# Nanobody changes at the surface of a bacterial mannose-6-phosphate isomerase

The target was a bacterial mannose-6-phosphate isomerase, or possibly one domain of it. The site comprised a short helix near the C-terminus and neighbouring loops rich in acidic residues. All structures and binding outcomes here came from computational prediction, and none was measured in an experiment.

Target sequence: MKEKMKKSNFNEDIVKLAQKNDYFRRVLLTTELSQLVVMSIQPGEDIGEETHDGIDQILSIVSGAGAAMIEGVTSPVKAGSVVVVPAGTRHNFVNTGKEPLKLYTVYAPPDHKDDTVHRTKADALTDPNEQHEE

Starting nanobody (VHH), numbered sequentially along the chain: QVQLVESGGGLVQAGGSLRLSCAASGYVSLINVAGWFRQAPGKEREGVAAMYVSNGEALYADSVKGRFTISRDKGKNTVYLQMDSLKPEDTATYYCAARLDGRTYRRAWQWGQGTQVTVSS

This is the structural model for those sequences.
């Protein structure tokens, strides 16, 4: 059995989970219609500019300081910030602070393969398993 | 869809260099990330290098940092992998890959057919 939490029992302190996470990306839970992910972004690093048509993303900052770049408009984010990225919106998130930017995010529907773990941004960009199997 | 064609593979002595090329065609404007992957016989495919097309940011697997460089030629829709200081453990089939932003794919890599690199000791 993998060490992930079963979806029928998932009721957790997401702030603690995000704070404890040191990986660039860690999928915590995938259901048919949504996916919960925690991320830790190093100072000066960003998630990477992208657009994901057909997927909404809600991103909540747990700690640290950063910027959201939404359709070319940059706005600051901090602990307690939530950013909603509707499907088809070009976006990025940048750690502008000196500490790791800790966050959790929800994709609807799921964006990443279940059980995805990326220790670093380099691992995320070189992960062959991001391929969707049908 | 995009089509990716690798070239430049071959046999090289340890310590030598090779430059791989990957020509992209089709819906190339949708490419968000270009990458190189490799697979040795009996092993799983692994990522080597990747680059965000929009700003040129490059990221590398630890095993190749300082030896390999990913780059591109915007005018030719071509991505390169310069491989220096090659070691026998770099022997593998190398695949060019692209990850698209767009309605057609949800974070799926599109793969080339591969080019063989063999590094002799």
């Amino acid at each position: 059995m993998k060490e992930k939490m079963k979806k029928s029992n998932f009721n957790e302190d997401i702030v603690k989970l995000a704070q404890k996470n040191d990986y660039f990306r860690r999928v915590l839970l995938t259901t048919e219609l949504s996916q919960l992910v925690v991320m830790s972004i190093q100072p000066g690093e960003d998630i990477g500019e992208e657009t994901h048509d057909g997927i909404d993303q809600i991103l909540s900052i747990v700690s640290g300081a950063g910027a959201a770049m939404i359709e070319g408009v940059t706005s600051p984010v901090k602990a307690g910030s939530v950013v909603v990225v509707p499907a088809g919106t070009r976006h990025n998130f940048v750690n502008t602070g000196k500490e790791p930017l800790k966050l959790y995010t929800v994709y609807a529907p799921p964006d990443h393969k279940d059980d995805t773990v990326h220790r670093t941004k380099a691992d995320a960009l070189t992960d062959p398993n991001e391929q969707h199997e049908e | 869809q995009v089509q990716l064609v690798e070239s430049g593979g071959g046999l090289v002595q340890a310590g030598g260099s090779l430059r791989l090329s990957c020509a992209a065609s089709g819906y190339v404007s949708l490419i968000n990330v270009a990458g190189w992957f490799r697979q040795a016989p009996g092993k799983e495919r692994e990522g080597v290098a990747a680059m965000y097309v929009s700003n040129g940011e490059a990221l590398y697997a630890d095993s190749v940092k300082g030896r390999f460089t990913i780059s591109r030629d915007k005018g030719k829709n071509t991505v390169y992998l310069q491989m220096d200081s090659l070691k026998p453990e770099d022997t593998a089939t190398y695949y060019c890959a692209a990850r698209l932003d767009g309605r057609t794919y949800r974070r799926a890599w599109q793969w080339g057919q591969g080019t063989q690199v063999t590094v002799s000791s």

Each round changed the parent sequence, meaning the best nanobody so far.

## CDR3 and the target's C-terminal loop

Round 1 changed W to I at position 109, for a large predicted loss of binding. This CDR3 tryptophan had packed against target P128 and hydrogen bonded to the backbone of D127. Isoleucine kept the P128 contact and picked up Q131, but lost the D127 bond. A broad ring with a hydrogen bond donor probably suited this spot better than a purely aliphatic side chain.

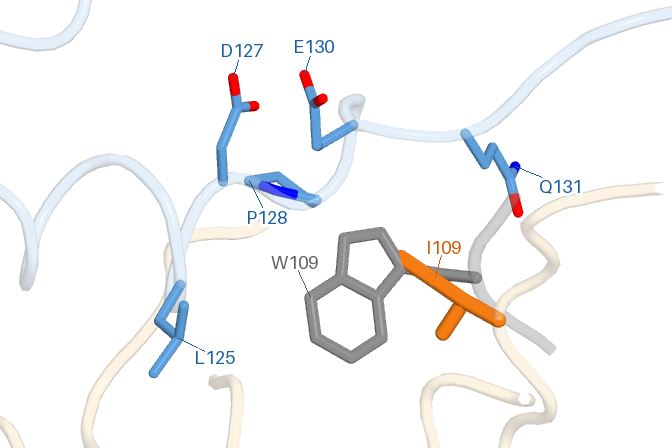
W to I at position 109 near target D127, P128 and Q131, with the old side chain gray, the new one orange and target residues blue. Here and below, any dashes link polar atoms that lie close in one sampled model; a bond that most other predictions lack is treated as absent in the text.

In round 2, R to S at position 107 left computed binding about the same. The arginine had formed salt bridges with target E50, D111 and E130, whereas serine only packed against E130. The contacts did not explain why losing those charge pairs cost so little.

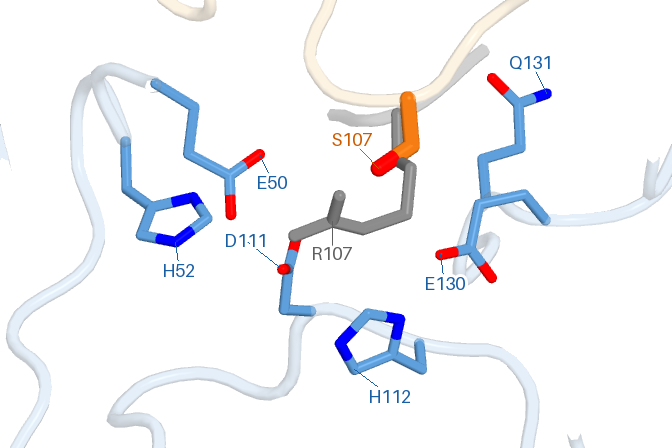
R to S at position 107, near target E50, D111 and E130.

## CDR2 and the target helix

Round 3 combined N to R at position 32, E to Q at position 57 and L to R at position 59, and was predicted to diminish binding sharply. In the parent, N32 of CDR1 had bonded to the backbone of target E49. E57 had paired with target K121, though close to the like-charged D46, and L59 had rested on the helix at K121, A122 and L125. The variant could not be placed reliably. Removing an acid and adding a base beside K121 may have been unfavourable.

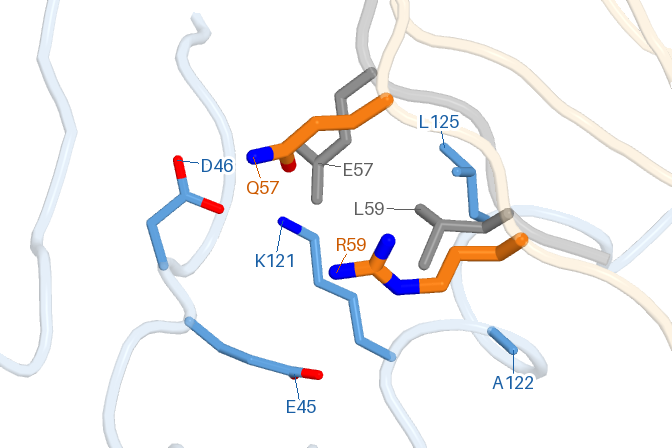
L to R at position 59 and E to Q at position 57, near target D46, K121 and L125.

Round 4 changed Y to H at position 52, L to I at position 59 and R to H at position 99, giving a much poorer predicted binder. Y52 had bonded to the backbone of target I47 and covered G48, K121 and L125, while R99 of CDR3 had only grazed the target. No dependable pose emerged. Altering both Y52 and L59 may have loosened the fit around the helix.

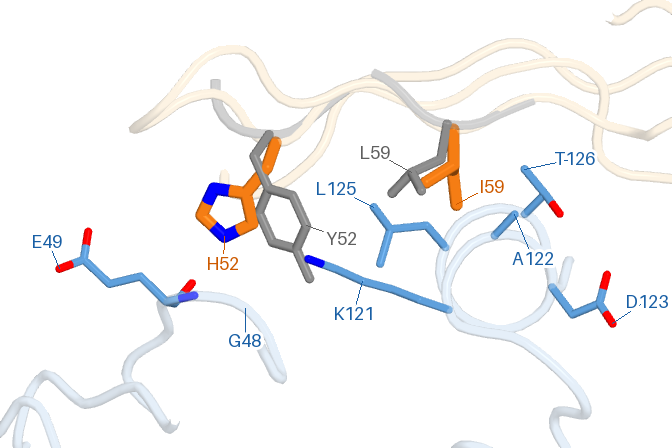
Y to H at position 52 and L to I at position 59, laid onto the earlier pose near target G48, K121 and L125.

Computed binding went down in round 5, with Y to R at position 52, L to I at position 59 and R to G at position 106. R52 touched target G48 and bonded to the E49 backbone, but left the helix. I59 no longer reached K121, and G106 gave up the arginine's packing on target I55. A backbone hydrogen bond between framework G47 and target T126 also disappeared, so several losses could have contributed.

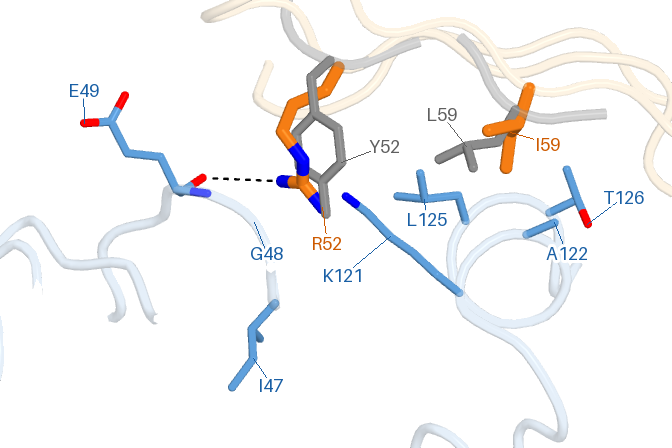
Y to R at position 52 and L to I at position 59, near target G48, E49, K121 and L125.

Round 6 paired Y to G at position 52 with S to L at position 54, and was expected to reduce affinity greatly. S54 had only brushed target E49, and the variant's placement was uncertain. Glycine removed the ring that spanned loop and helix, a plausible cause, although the leucine was not tested separately.

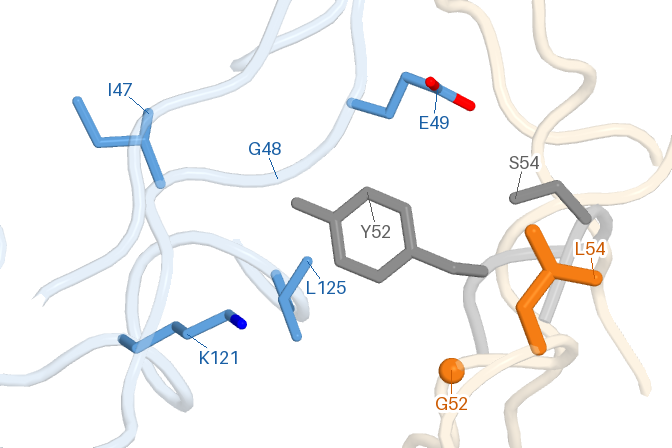
Y to G at position 52 and S to L at position 54, near target G48, E49 and L125.

In round 7, A to M at position 50 and L to W at position 59 brought a large predicted loss. Both larger residues still packed on target L125, and W59 reached T126. However, the binder's Y52 and W59 no longer packed on K121, and the bond from G47 to target T126 was gone. New polar contacts with target E49 and D111 did not compensate. The extra bulk may have shifted the binder against the helix.

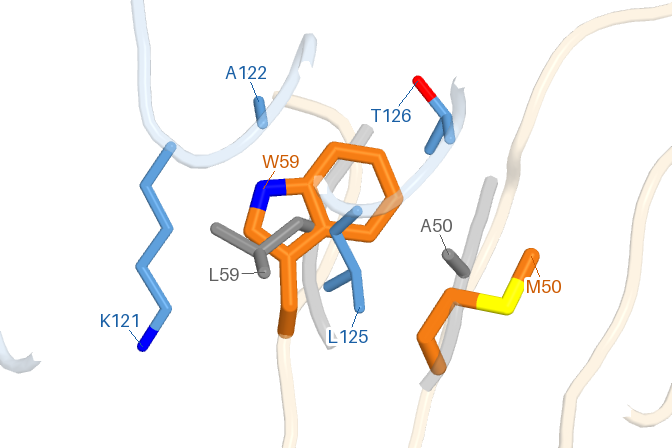
L to W at position 59 and A to M at position 50, near target K121, L125 and T126.

## CDR3 along the acidic loops

Round 8 changed G to N at position 102, with no appreciable effect on predicted binding. Both residues merely skirted target D53. Elsewhere, R106 gained a salt bridge to target D111 and A108 packed on target Q131, without evident benefit.

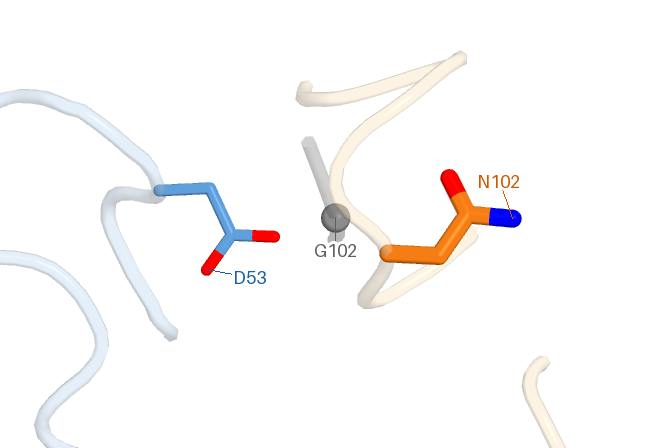
G to N at position 102, beside target D53.

Round 9, with A to M at position 50 and R to W at position 106, was predicted to diminish binding severely. A50 had sat against target L125 and R106 against target I55, but the variant yielded no trustworthy pose. Crowding at position 50 would fit round 7 as well, though the tryptophan could also have been responsible.

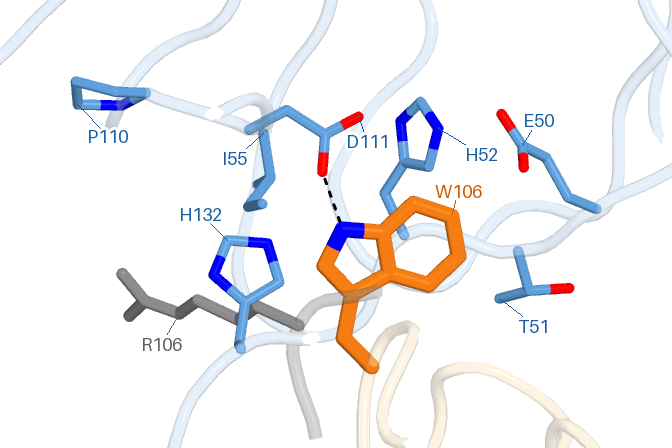
R to W at position 106, near target H52, I55 and D111.

Round 10 changed T to G at position 104 and was predicted to boost binding. Threonine had made no consistent contact, whereas the glycine backbone hydrogen bonded to target D53. Glycine's conformational freedom may have let the loop turn toward that acid. This variant became the parent sequence.

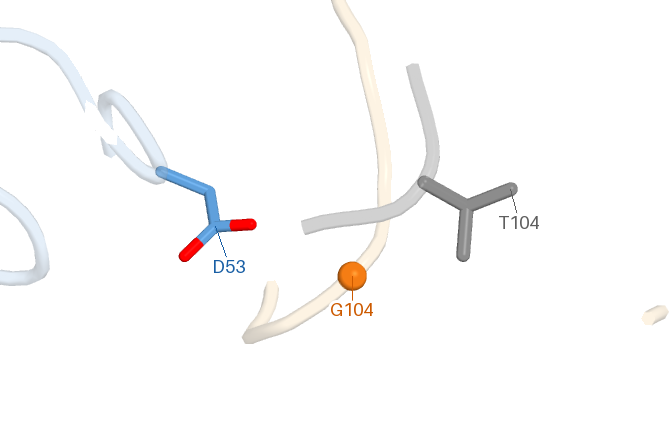
T to G at position 104, beside target D53.

In round 11, R to M at position 99 and G to W at position 102 sent computed binding far down. In the new parent, R99 formed a salt bridge with target E130, which methionine could only pack against. W102, like the glycine, hardly met target D53. Either the missing charge or the bulk in the loop could have mattered.

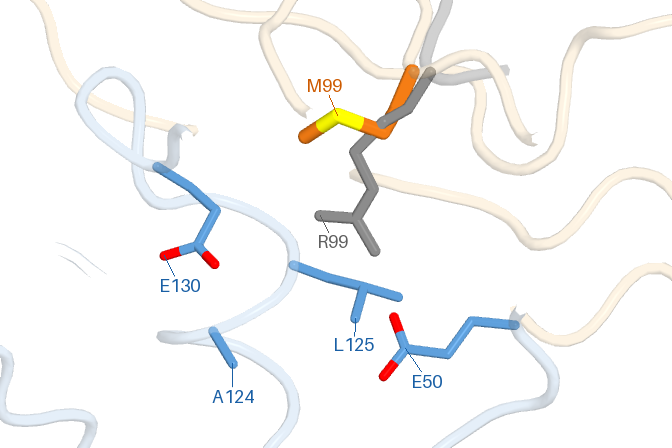
R to M at position 99, near target E50, L125 and E130.

Round 12 gave a poorer predicted binder, with L to Y at position 30 and A to P at position 108. Position 30 in CDR1 made no lasting contact either way, and position 108 stayed at the fringe of target Q131. The neighbouring R107 lost its salt bridge and packing with target E130, perhaps because proline constrained the loop.

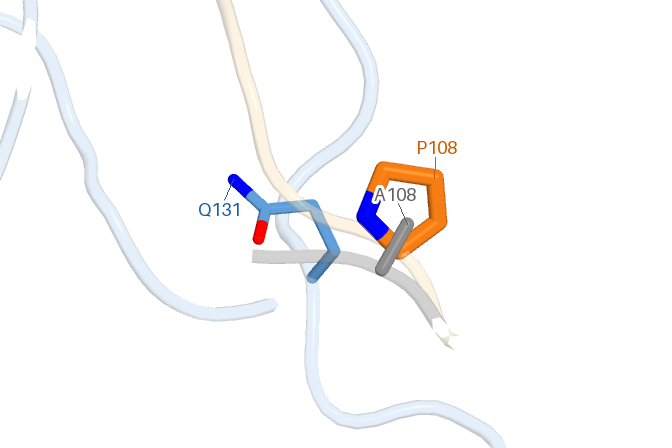
A to P at position 108, beside target Q131.

Round 13 changed R to S at position 99 alone, for a predicted loss. The salt bridge to target E130 vanished, and serine found no stable contact in its place. This suggested that a long, positive side chain was useful here, consistent with rounds 4 and 11.

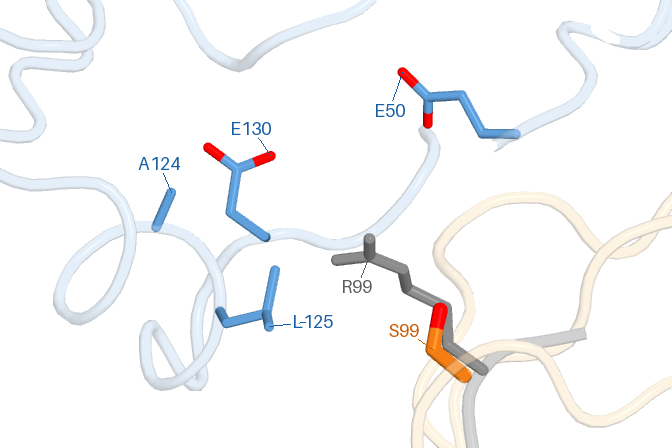
R to S at position 99, near target E50 and E130.

Round 14 combined A to N at position 50, R to G at position 99 and R to L at position 107, and was expected to reduce affinity steeply. It put a polar group where alanine had met target L125, and removed arginines that had paired with target E50, D111 and E130. With no reliable pose, these effects could not be separated.

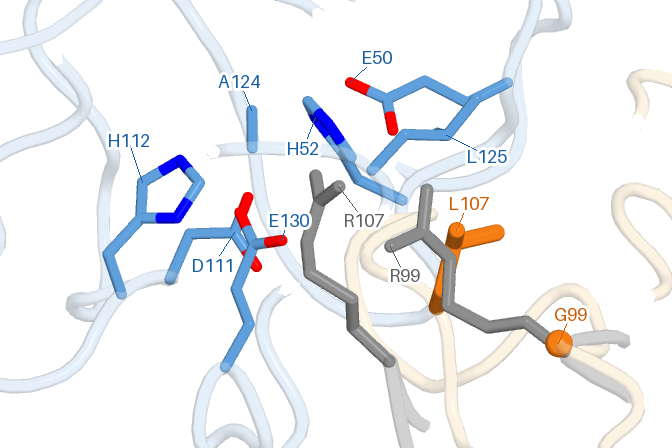
R to L at position 107 and R to G at position 99, laid onto the earlier pose near target E50, D111 and E130.

## The CDRs around the rim of the site

Round 15 changed S to D at position 29 and S to Y at position 54, and computed binding went up. Position 29 remained without steady contact. Where S54 had only skimmed target E49, tyrosine packed on G48 and E49 and hydrogen bonded to D46 and the E49 backbone. R107 also gained a bond to target H112, while G104 lost its bond to target D53. The tyrosine was the likelier contributor, though it was not isolated. Both changes entered the parent sequence.

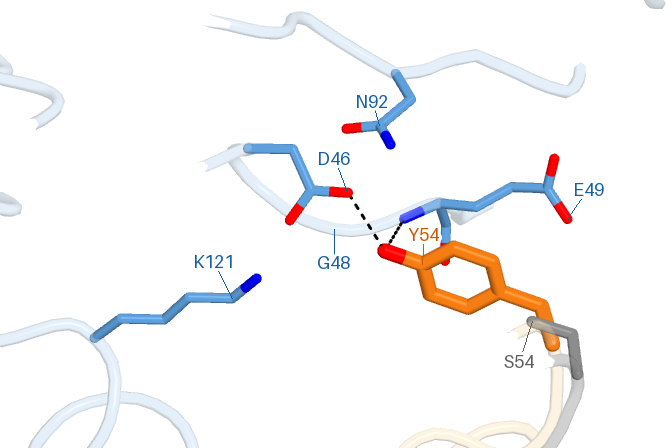
S to Y at position 54, near target D46, G48 and E49.

In round 16, V to I at position 33 and R to S at position 107 were predicted to diminish binding. Isoleucine packed on target L125 as valine had. Serine gave up the arginine's salt bridges and its hydrogen bonds to target H52 and H112, although G104 regained its bond to target D53. Since the same serine had been neutral in round 2, either R107 mattered more in this parent or the larger residue at position 33 fitted less well.

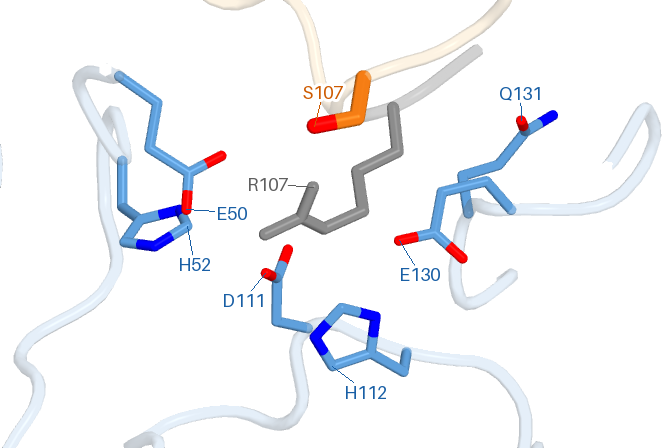
R to S at position 107, near target E50, H52, D111, H112 and E130.

Round 17 changed D to S at position 101, Y to V at position 105 and A to I at position 108, for a predicted gain. D101 had by now only grazed target E50 and T51, whereas serine bonded to the T51 backbone and removed a negative charge from an acidic neighbourhood. V105 and I108 touched the target only lightly. R99 gained a bond to the backbone of target E130 and R103 to that of target G88, while F37 lost contact with target D127 and R107 with target H112. The benefit may have come from CDR3 settling differently as a whole, and all three changes were kept.

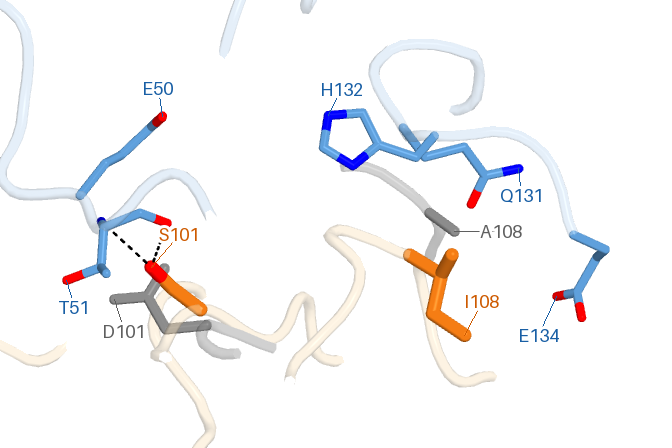
D to S at position 101 and A to I at position 108, near target E50, T51, Q131 and H132.

## The whole interface

The best design carried the changes from rounds 10, 15 and 17. It was a far better predicted binder than the starting nanobody, with a confidently modelled interface.

Final sequence: QVQLVESGGGLVQAGGSLRLSCAASGYVDLINVAGWFRQAPGKEREGVAAMYVYNGEALYADSVKGRFTISRDKGKNTVYLQMDSLKPEDTATYYCAARLSGRGVRRIWQWGQGTQVTVSS

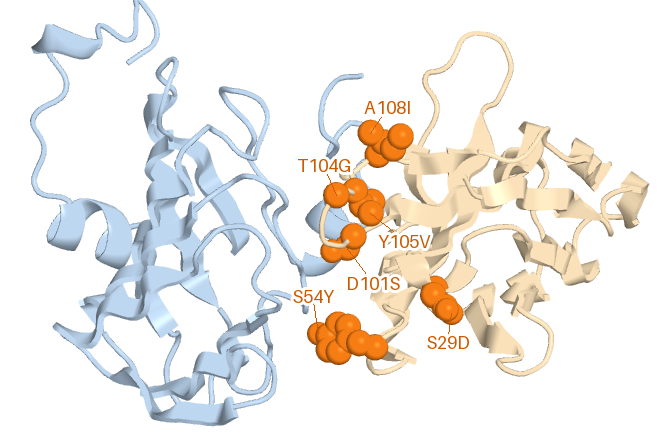
The final complex, with the target pale blue, the binder pale orange and side chains that differ from the start as orange spheres.

Against the target helix, the predictions favoured keeping the binder's V33, A50, Y52 and L59 packed around L125, with E57 paired to target K121 and framework G47 bonded to target T126. Variants with added bulk or polarity at positions 50 and 59, or without Y52, all fared worse, though always with multiple changes. Nearby, tyrosine at position 54 offered a ring to cover target G48 and E49, and hydrogen bonds to D46 and N92.

In CDR3, the predictions favoured tryptophan at position 109 against target D127 and P128, arginine at position 99 facing target E130, and glycine at position 104 beside target D53. A small neutral residue at position 101 appeared suitable. R107 bridged target E50, D111 and E130, but the evidence that it was needed was mixed. The main things to avoid were crowding the helix, replacing W109 with a smaller aliphatic residue and removing the charge at position 99.